User: The target is a bacterial PadR family transcriptional regulator.

Target sequence: MSAYEQMVKGNTPMLILSLLVEKPMHGYAIAKEIGQRTADLLRFREGTLYPTLHEMEQKGWIVGKWESTDGGRERKVYSITPQGLRELQRQQHAWQRFRNAVEAVMQRKSPPSAEGGVELCTT

Starting nanobody, numbered sequentially along the chain: QVQLQESGGGLVQPGGSLRLSCAASGSVSDVPAMGWYRQAPGKQREPVAISLKSGRTDYAEPVKGRFTISRDNAQNKVYLQMNSLKPEDTAVYYCWLKQRGQINLSWGQGTQVTVSS

The predicted pose of the binder on its target:
């Protein structure tokens, strides 16, 4: 697995939560939306996401409910929970801190931080 | 810029009820999600409830069955009906909203809820 693929795998839950905070979605819609927003740099088949979705349900970050479609078929629609929102914020903050640290070393710049002097939180 | 203002907090006895309100003002655009967090003294802020624009709601486990979130999509207001209040519900309650396309949540200033006999 390439370094790129390893980074993608480690951040897939954050990507899913980022979409689900905007609206409930079934797995096909999640995979399609990630592809569209990344210009297919990240391409997930629906079946590839289901192990991650299942794990996220077990952790209580999302909940799936069966809902009827126009054709009378049911599809599992995922929604973010309050615990999932907390996890999204945690992963977004961790990602931003890591990115800033890497850029400071690689570019020899002062770490870009939020203007306004936000103090480091003890979390 | 979006500003959030909570109201409806106060002192209440165990078993009592309160209704929190939150109004968004400023440059409010598409708001897919709104909700509530709370923070007890000396503790980290924790999620309480979420309401999606679609009408879907969900709750943190400690408050399920006791709290009800609702929102007014046209006015970008969110409410939290808190019933059967317990001393462990004592906290500052913060409303939040998520605007489409923004990473960070917008937060209110908080309203104190104290549950004490």
């Amino acid at each position: 697995m390439s370094a790129y693929e390893q980074m993608v795998k480690g951040n897939t839950p954050m990507l899913i939560l980022s979409l689900l905070v905007e609206k409930p979605m079934h797995g096909y819609a999640i995979a399609k939306e990630i592809g569209q927003r990344t210009a297919d740099l990240l391409r997930f088949r629906e079946g590839t996401l289901y192990p991650t979705l299942h794990e996220m349900e077990q952790k209580g970050w999302i909940v799936g409910k069966w809902e009827s479609t126009d054709g009378g078929r049911e599809r599992k629609v995922y929604s973010i929970t309050p615990q999932g929102l907390r996890e999204l914020q945690r992963q977004q903050h961790a990602w931003q801190r890591f990115r800033n640290a890497v850029e400071a070393v690689m570019q020899r710049k002062s770490p870009p931080s939020a203007e306004g002097g936000v103090e480091l939180c003890t979390t | 810029q979006v500003q959030l203002q909570e109201s409806g907090g106060g002192l209440v006895q165990p078993g009592g009820s309160l209704r929190l309100s939150c109004a968004a003002s400023g440059s409010v655009s598409d708001v897919p999600a709104m909700g509530w967090y709370r923070q007890a003294p000396g503790k980290q802020r924790e999620p309480v409830a979420i309401s999606l624009k679609s009408g879907r709601t969900d709750y943190a486990e400690p408050v399920k069955g006791r709290f009800t979130i609702s929102r007014d999509n046209a006015q970008n207001k969110v409410y939290l009906q808190m019933n059967s209040l317990k001393p462990e519900d004592t906290a500052v309650y913060y409303c939040w909203l998520k605007q489409r396309g923004q990473i960070n949540l917008s937060w209110g200033q908080g309203t104190q809820v104290t549950v004490s006999s």

Model: However plausible, all structures and binding effects here are computed predictions, not measurements.

User: The first candidate is P32V, in the binder's CDR1, where proline rests against target E22. What's the likely effect?

Model: Likely a gain in binding. V32 still touches E22, while binder N104 gains a hydrogen bond to target H93 and binder Y37 loses one to target Q89. Replacing the rigid proline may let the binder settle differently. This becomes the reference, the best design so far.

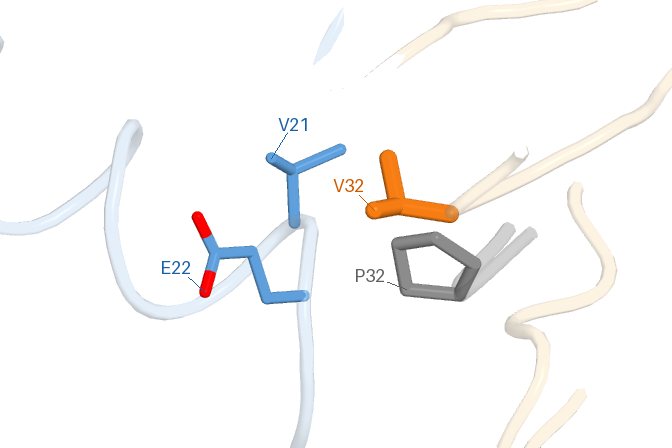
P32V beside target V21 and E22, with the old side chain gray, the new one orange and target residues blue. Dashes in these pictures mark polar contacts in a single prediction; the description keeps to bonds found in a majority of the models.

User: Next come Y59F and L105F together. Y59 in CDR2 grazes target P82, and L105 in CDR3 lies against target L85 and Q89. Is this variant going to bind worse?

Model: No, about equally in the prediction. F59 remains peripheral and F105 also reaches target L88, but contacts with target I80, V21 and H93 are lost elsewhere, perhaps offsetting that. The reference stays.

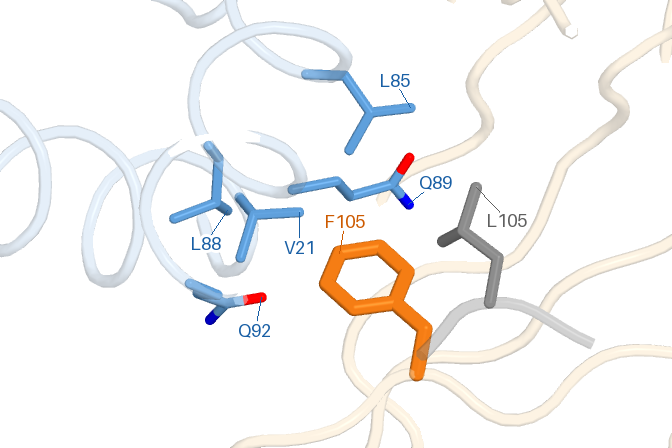
L105F with target L85, L88 and Q89.

User: A33 in CDR1 only brushes target V21. Is the A33V variant expected to keep, gain or lose binding?

Model: Likely to lose a great deal. No reliable binding arrangement emerges, so contacts cannot explain it. The branched side chain may not fit among its current neighbors.

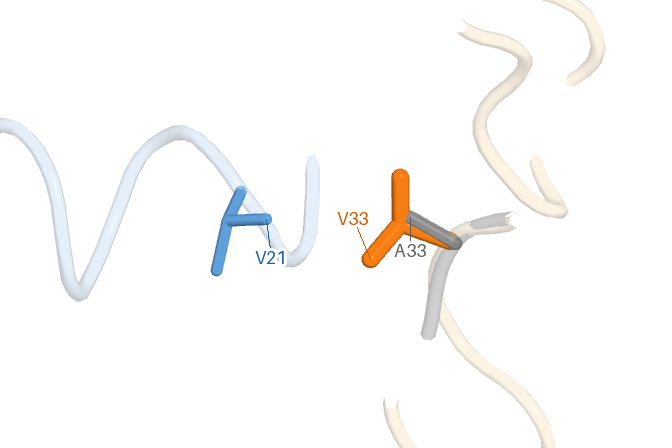
A33V laid onto the earlier design's pose, near target V21.

User: True or false: relative to the reference, L105D, replacing the leucine against target L85 and Q89, would favor binding.

Model: False; it is predicted to disfavor binding strongly, leaving no convincing complex. Burying a charged carboxylate against the target's leucine is probably costly.

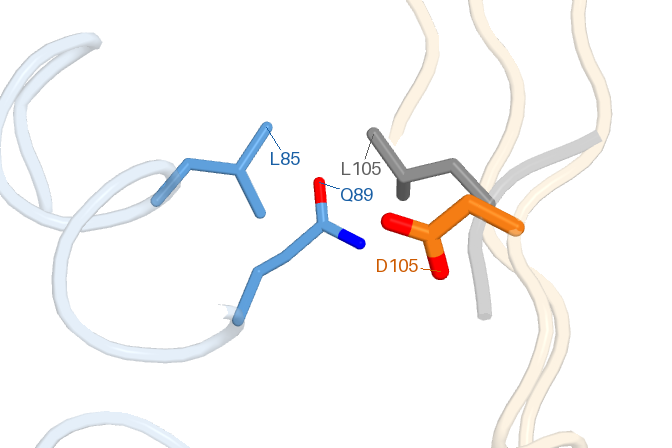
L105D laid onto the earlier design's pose, with target L85 and L88's neighbor Q89.

User: Suppose someone swapped in S54G and I103V. S54 in CDR2 skims target P24, and I103 in CDR3 packs against target Q92 and Q96. Would that be an upgrade?

Model: No, a large predicted downgrade, without a dependable pose. Glycine may loosen CDR2 and valine may offer too little surface, but their effects cannot be separated.

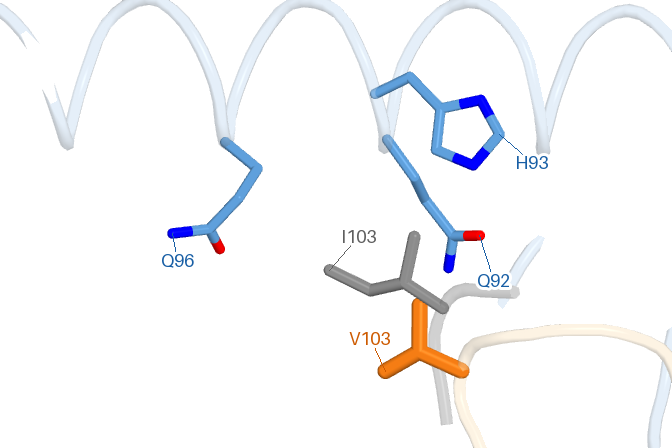
I103V with target Q92, H93 and Q96.

User: R100 in CDR3 forms a salt bridge with target E22, though it also sits near the positively charged target R37. What's the likely effect of R100L?

Model: Likely a loss in binding. Leucine touches E22 but cannot pair with its charge. The salt bridge seems worth more than relief from the repulsion by R37.

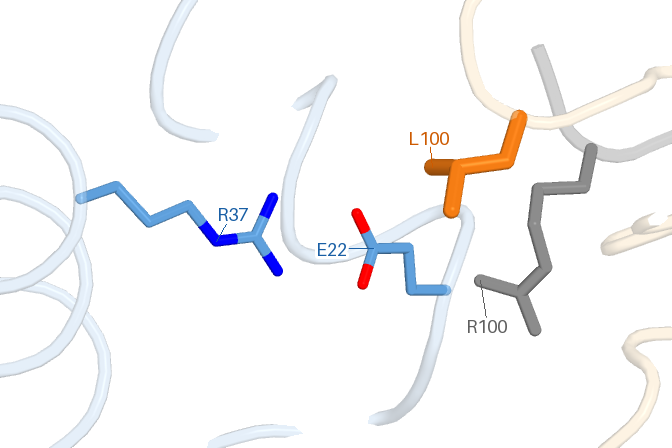
R100L with target E22 and R37.

User: Is the I103L variant, changing only the isoleucine against target Q92 and Q96, going to bind worse?

Model: Yes, worse, as modelled. Leucine touches the same glutamines, so the contacts don't explain the loss. Isoleucine's branching near the backbone may suit this loop better.

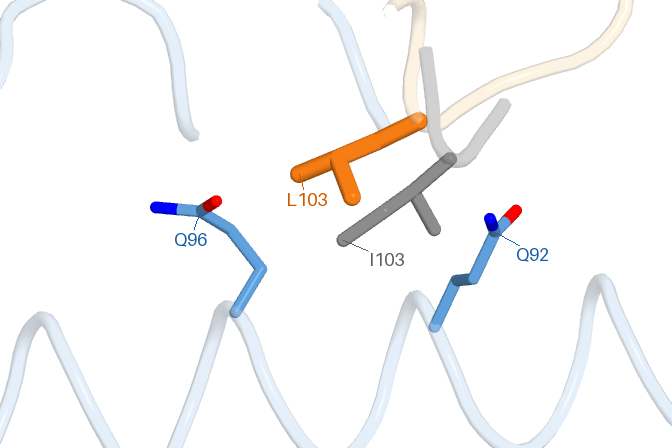
I103L with target Q92 and Q96, the old binder laid onto the new pose.

User: Now R56W with W96V. R56 in CDR2 touches target P24 and hydrogen-bonds to target S79, while W96 in CDR3 rests on target L85. Should this variant keep, gain or lose binding?

Model: It is likely to gain. W56 spreads across target P24, V63 and S79 and hydrogen-bonds to the backbone of target I80. V96 has no lasting target contact, and binder K98 trades target V21 for a hydrogen bond to Q92. The indole plausibly suits this partly nonpolar patch, though this candidate alone cannot divide the credit. Both substitutions enter the reference.

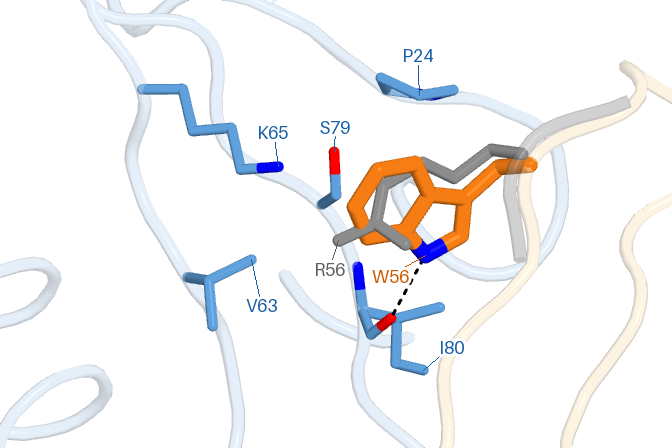
R56W with target P24, V63, K65, S79 and I80.

User: D58 in CDR2 lies against target P82. True or false: D58E would favor binding.

Model: False; it is expected to disfavor binding. E58 gains a salt bridge to target K65 and a hydrogen bond to target S79, but binder W56 loses its V63 contact and its bond to the I80 backbone. The longer side chain may disturb the tryptophan, costing more than it adds.

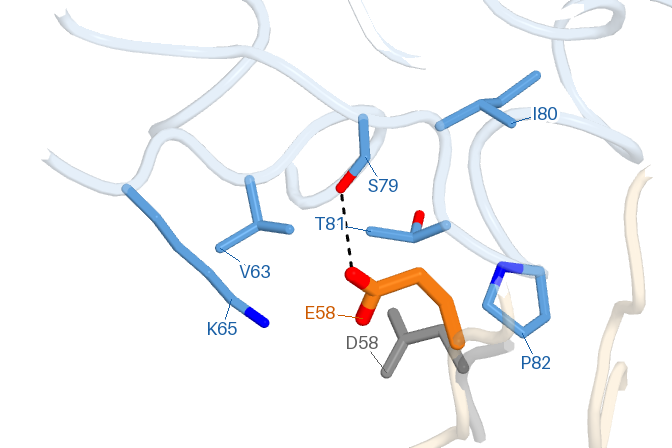
D58E with target K65, S79, I80 and P82.

User: L52 in CDR2 nestles against target V21, K23 and I80. Would swapping in L52M be an upgrade?

Model: No, a steep downgrade in the prediction, with no trustworthy placement on the target. Methionine is also hydrophobic, so the site probably depends on leucine's compact, branched shape.

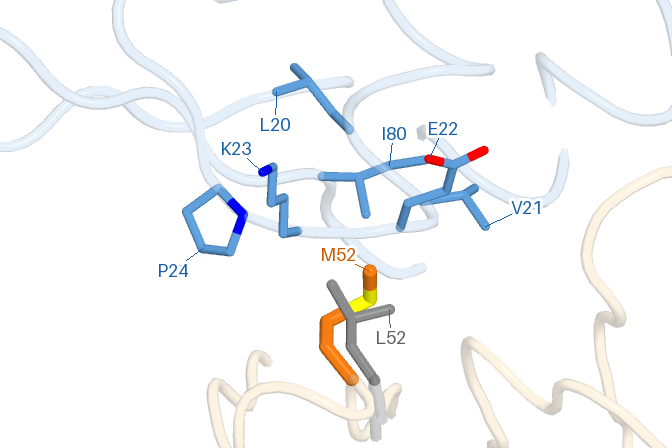
L52M with target V21, K23, P24 and I80.

User: W56 covers target P24, V63 and S79 and bonds to the I80 backbone. What's the likely effect of reverting it with W56R?

Model: Likely a large loss, and no credible complex forms. Since V96 is still present, this suggests that W96V alone does not deliver the earlier gain and that the tryptophan is needed.

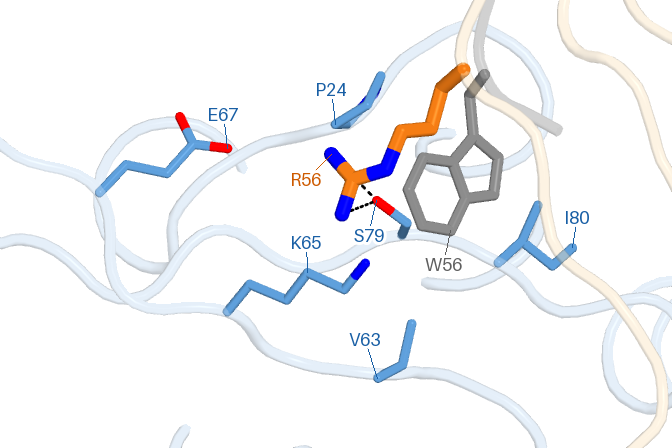
W56R with target P24, V63, K65, S79 and I80.

User: Take S54D with L105R. Binder S54 now touches target K23, and binder L105 still meets target L85 and Q89. Is this variant going to bind worse?

Model: Yes, far worse by prediction, with no settled pose. A charge at 105 may again clash with the nonpolar L85, but S54D could also contribute.

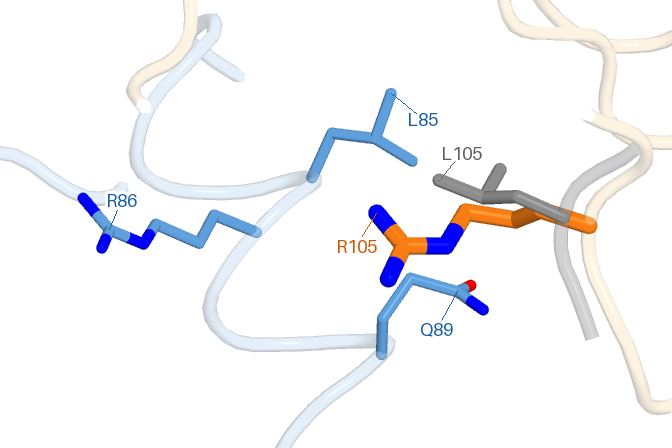
L105R laid onto the earlier design's pose, with target L85, R86 and Q89.

User: Next are R100Q and I103N. R100 pairs with target E22; I103 packs against target Q92 and Q96, and its backbone bonds to target Q89. Is binding expected to hold, rise or fall?

Model: It is likely to fall sharply. Q100 hydrogen-bonds to E22 and N103 to Q96, but the salt bridge and the isoleucine's packing disappear. Neutral hydrogen bonds seem poor replacements, though each substitution's share is unknown.

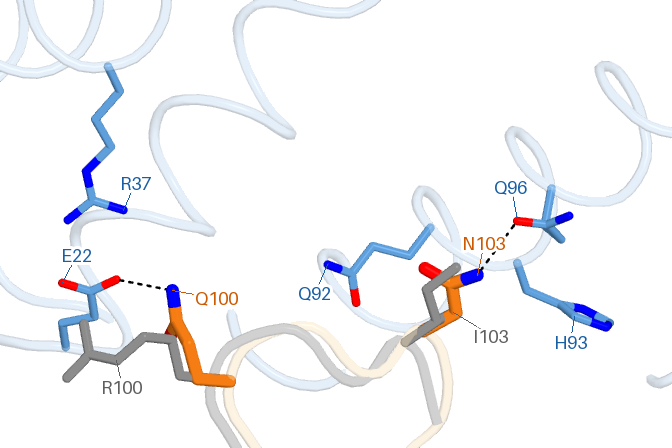
R100Q and I103N with target E22, R37, Q92 and Q96.

User: Binder Y59 is at the fringe of target P82, and binder L105 is against target L85 and Q89. True or false: Y59W with L105Y would favor binding.

Model: False; predicted binding is essentially unaffected. W59 stays marginal. Y105 keeps the packing and hydrogen-bonds to the target backbone at L85 and Q89, but bonds to target R86, Q89 and Q92 are lost elsewhere. An aromatic ring again seems tolerated at 105, and the reference stays.

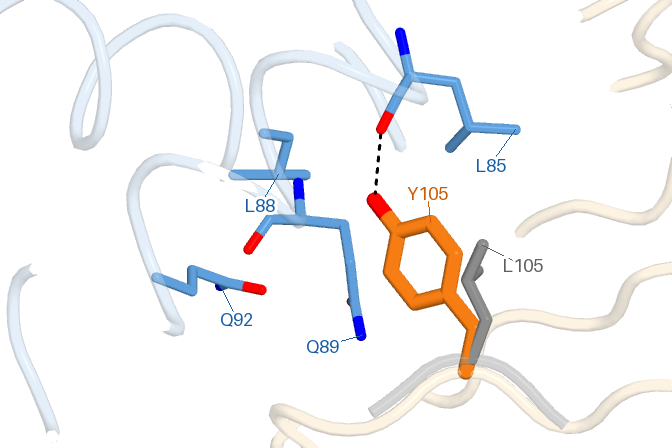
L105Y with target L85, L88, Q89 and Q92.

User: Suppose someone combined A33L and W56M, replacing the alanine that grazes target V21 and the tryptophan over target P24, V63 and S79. An upgrade?

Model: No, a major predicted downgrade, with no well-defined complex. Methionine lacks the indole's flat face and hydrogen-bond donor, and leucine may crowd position 33. Either could be responsible.

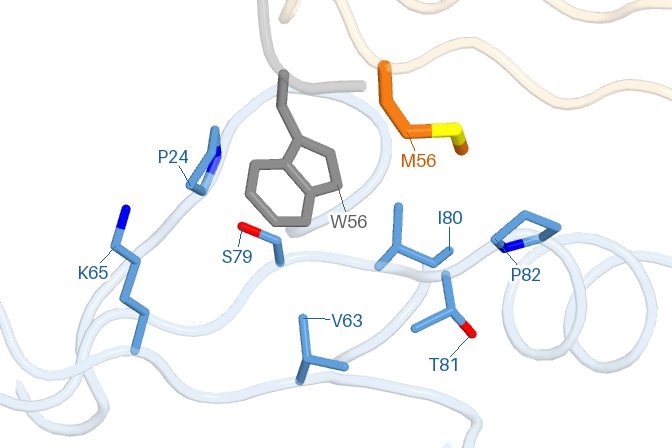
W56M with target P24, V63, S79 and I80.

User: Binder A33 still makes only glancing contact with target V21. What's the likely effect of A33V on the current reference?

Model: Likely a gain in binding. V33 packs against V21, and binder I50 shifts from target L85 toward I80 and T81. The same substitution fares badly before R56W and W96V arrive, so context appears decisive: the smaller V96 may leave room, or W56 may steady the pose. A33V joins the reference.

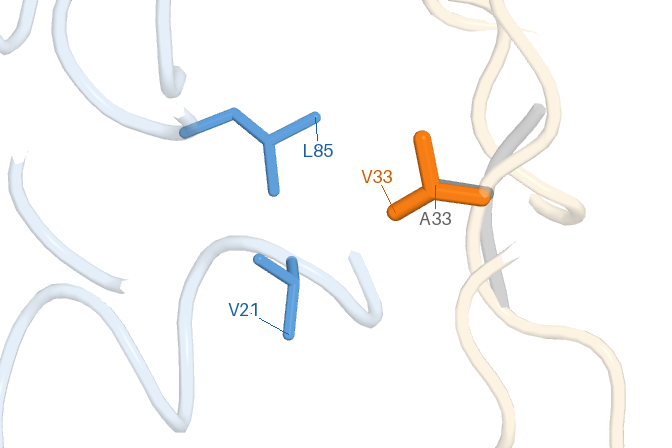
A33V with target V21 and L85.

User: Now S54P with R100F. Binder S54 touches target K23, and binder R100 pairs with target E22 near R37. Is this variant going to bind worse?

Model: Yes, it is predicted to be much worse, and no reliable pose remains. Phenylalanine cannot form the salt bridge and proline may distort CDR2, but the pair doesn't show which matters more.

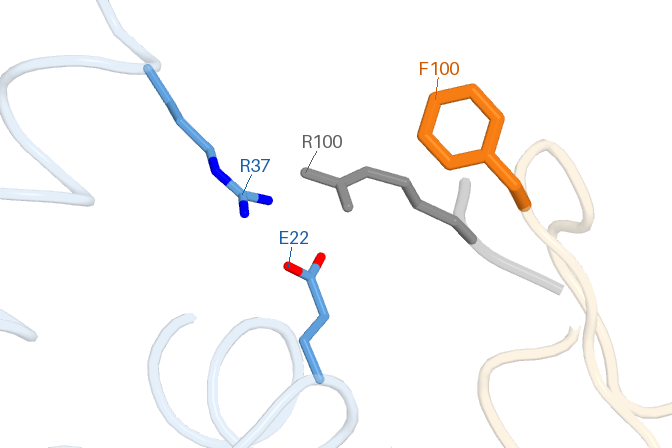
R100F laid onto the earlier design's pose, with target E22 and R37.

User: With V33 in place, binder W56 retains its contacts with target P24, V63, S79 and I80. Is W56R now expected to keep, gain or lose binding?

Model: Likely to lose it by a wide margin. This time a pose forms: arginine touches P24 and hydrogen-bonds to S79, but misses V63 and the I80 backbone and sits near target K65. Poorer coverage and charge repulsion probably both count.

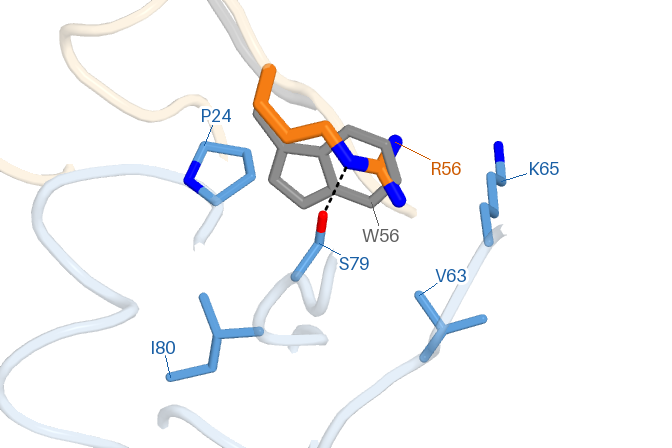
W56R with target P24, V63, K65, S79 and I80.

User: T57 in CDR2 has no consistent contact with the target. True or false: T57K would favor binding.

Model: False; the prediction is about the same. Lysine doesn't engage the target either, which probably explains why little changes overall despite some shifted contacts elsewhere. It is not carried forward.

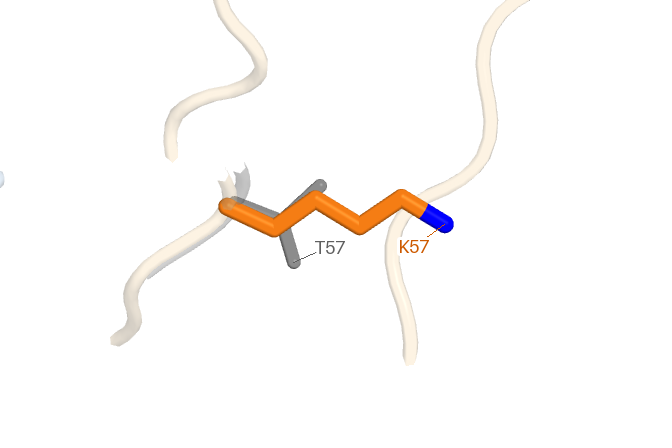
T57K, with no target residue close enough to be drawn.

User: Which design is best overall, and what does this target want from a binder?

Model: The best carries P32V, A33V, R56W and W96V. It has a confidently modelled interface and is predicted to bind far better than the starting nanobody.

Final sequence: QVQLQESGGGLVQPGGSLRLSCAASGSVSDVVVMGWYRQAPGKQREPVAISLKSGWTDYAEPVKGRFTISRDNAQNKVYLQMNSLKPEDTAVYYCVLKQRGQINLSWGQGTQVTVSS

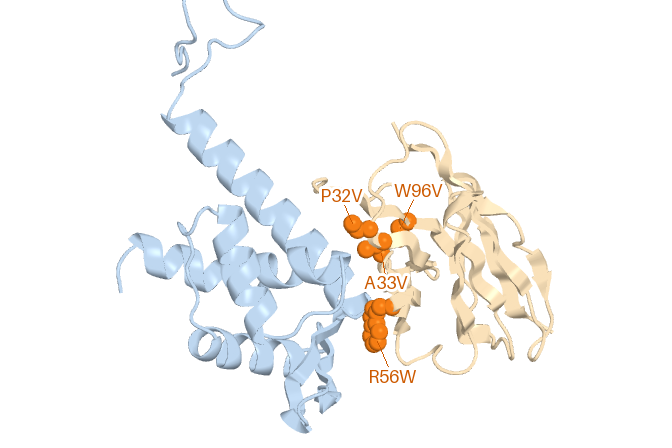
The whole final complex, with the target pale blue, the binder pale orange and side chains that differ from the start as orange spheres.

The predictions favor close nonpolar packing, supported by well-placed polar contacts. In CDR2, binder position 56 prefers tryptophan, covering target P24, V63 and S79 and bonding to the I80 backbone. Position 52 prefers leucine against target V21, K23 and I80, and position 58 does better with aspartate than glutamate beside target P82. In CDR1, valines at 32 and 33 meet target V21, although V33 helps only in the design carrying W56 and V96.

In CDR3, the predictions favor arginine at 100 to pair with target E22, isoleucine at 103 against target Q92, and leucine at 105 against target L85 and Q89, where aromatic rings also appear acceptable. The changes tried at 57 and 59 offer no evident benefit.

They argue against putting a charge at 105, removing the charge at 100, returning arginine to 56, or assuming that similar hydrophobic residues are interchangeable at 52 and 103. Even a new salt bridge can lower predicted binding when it comes at the expense of the contacts around binder W56.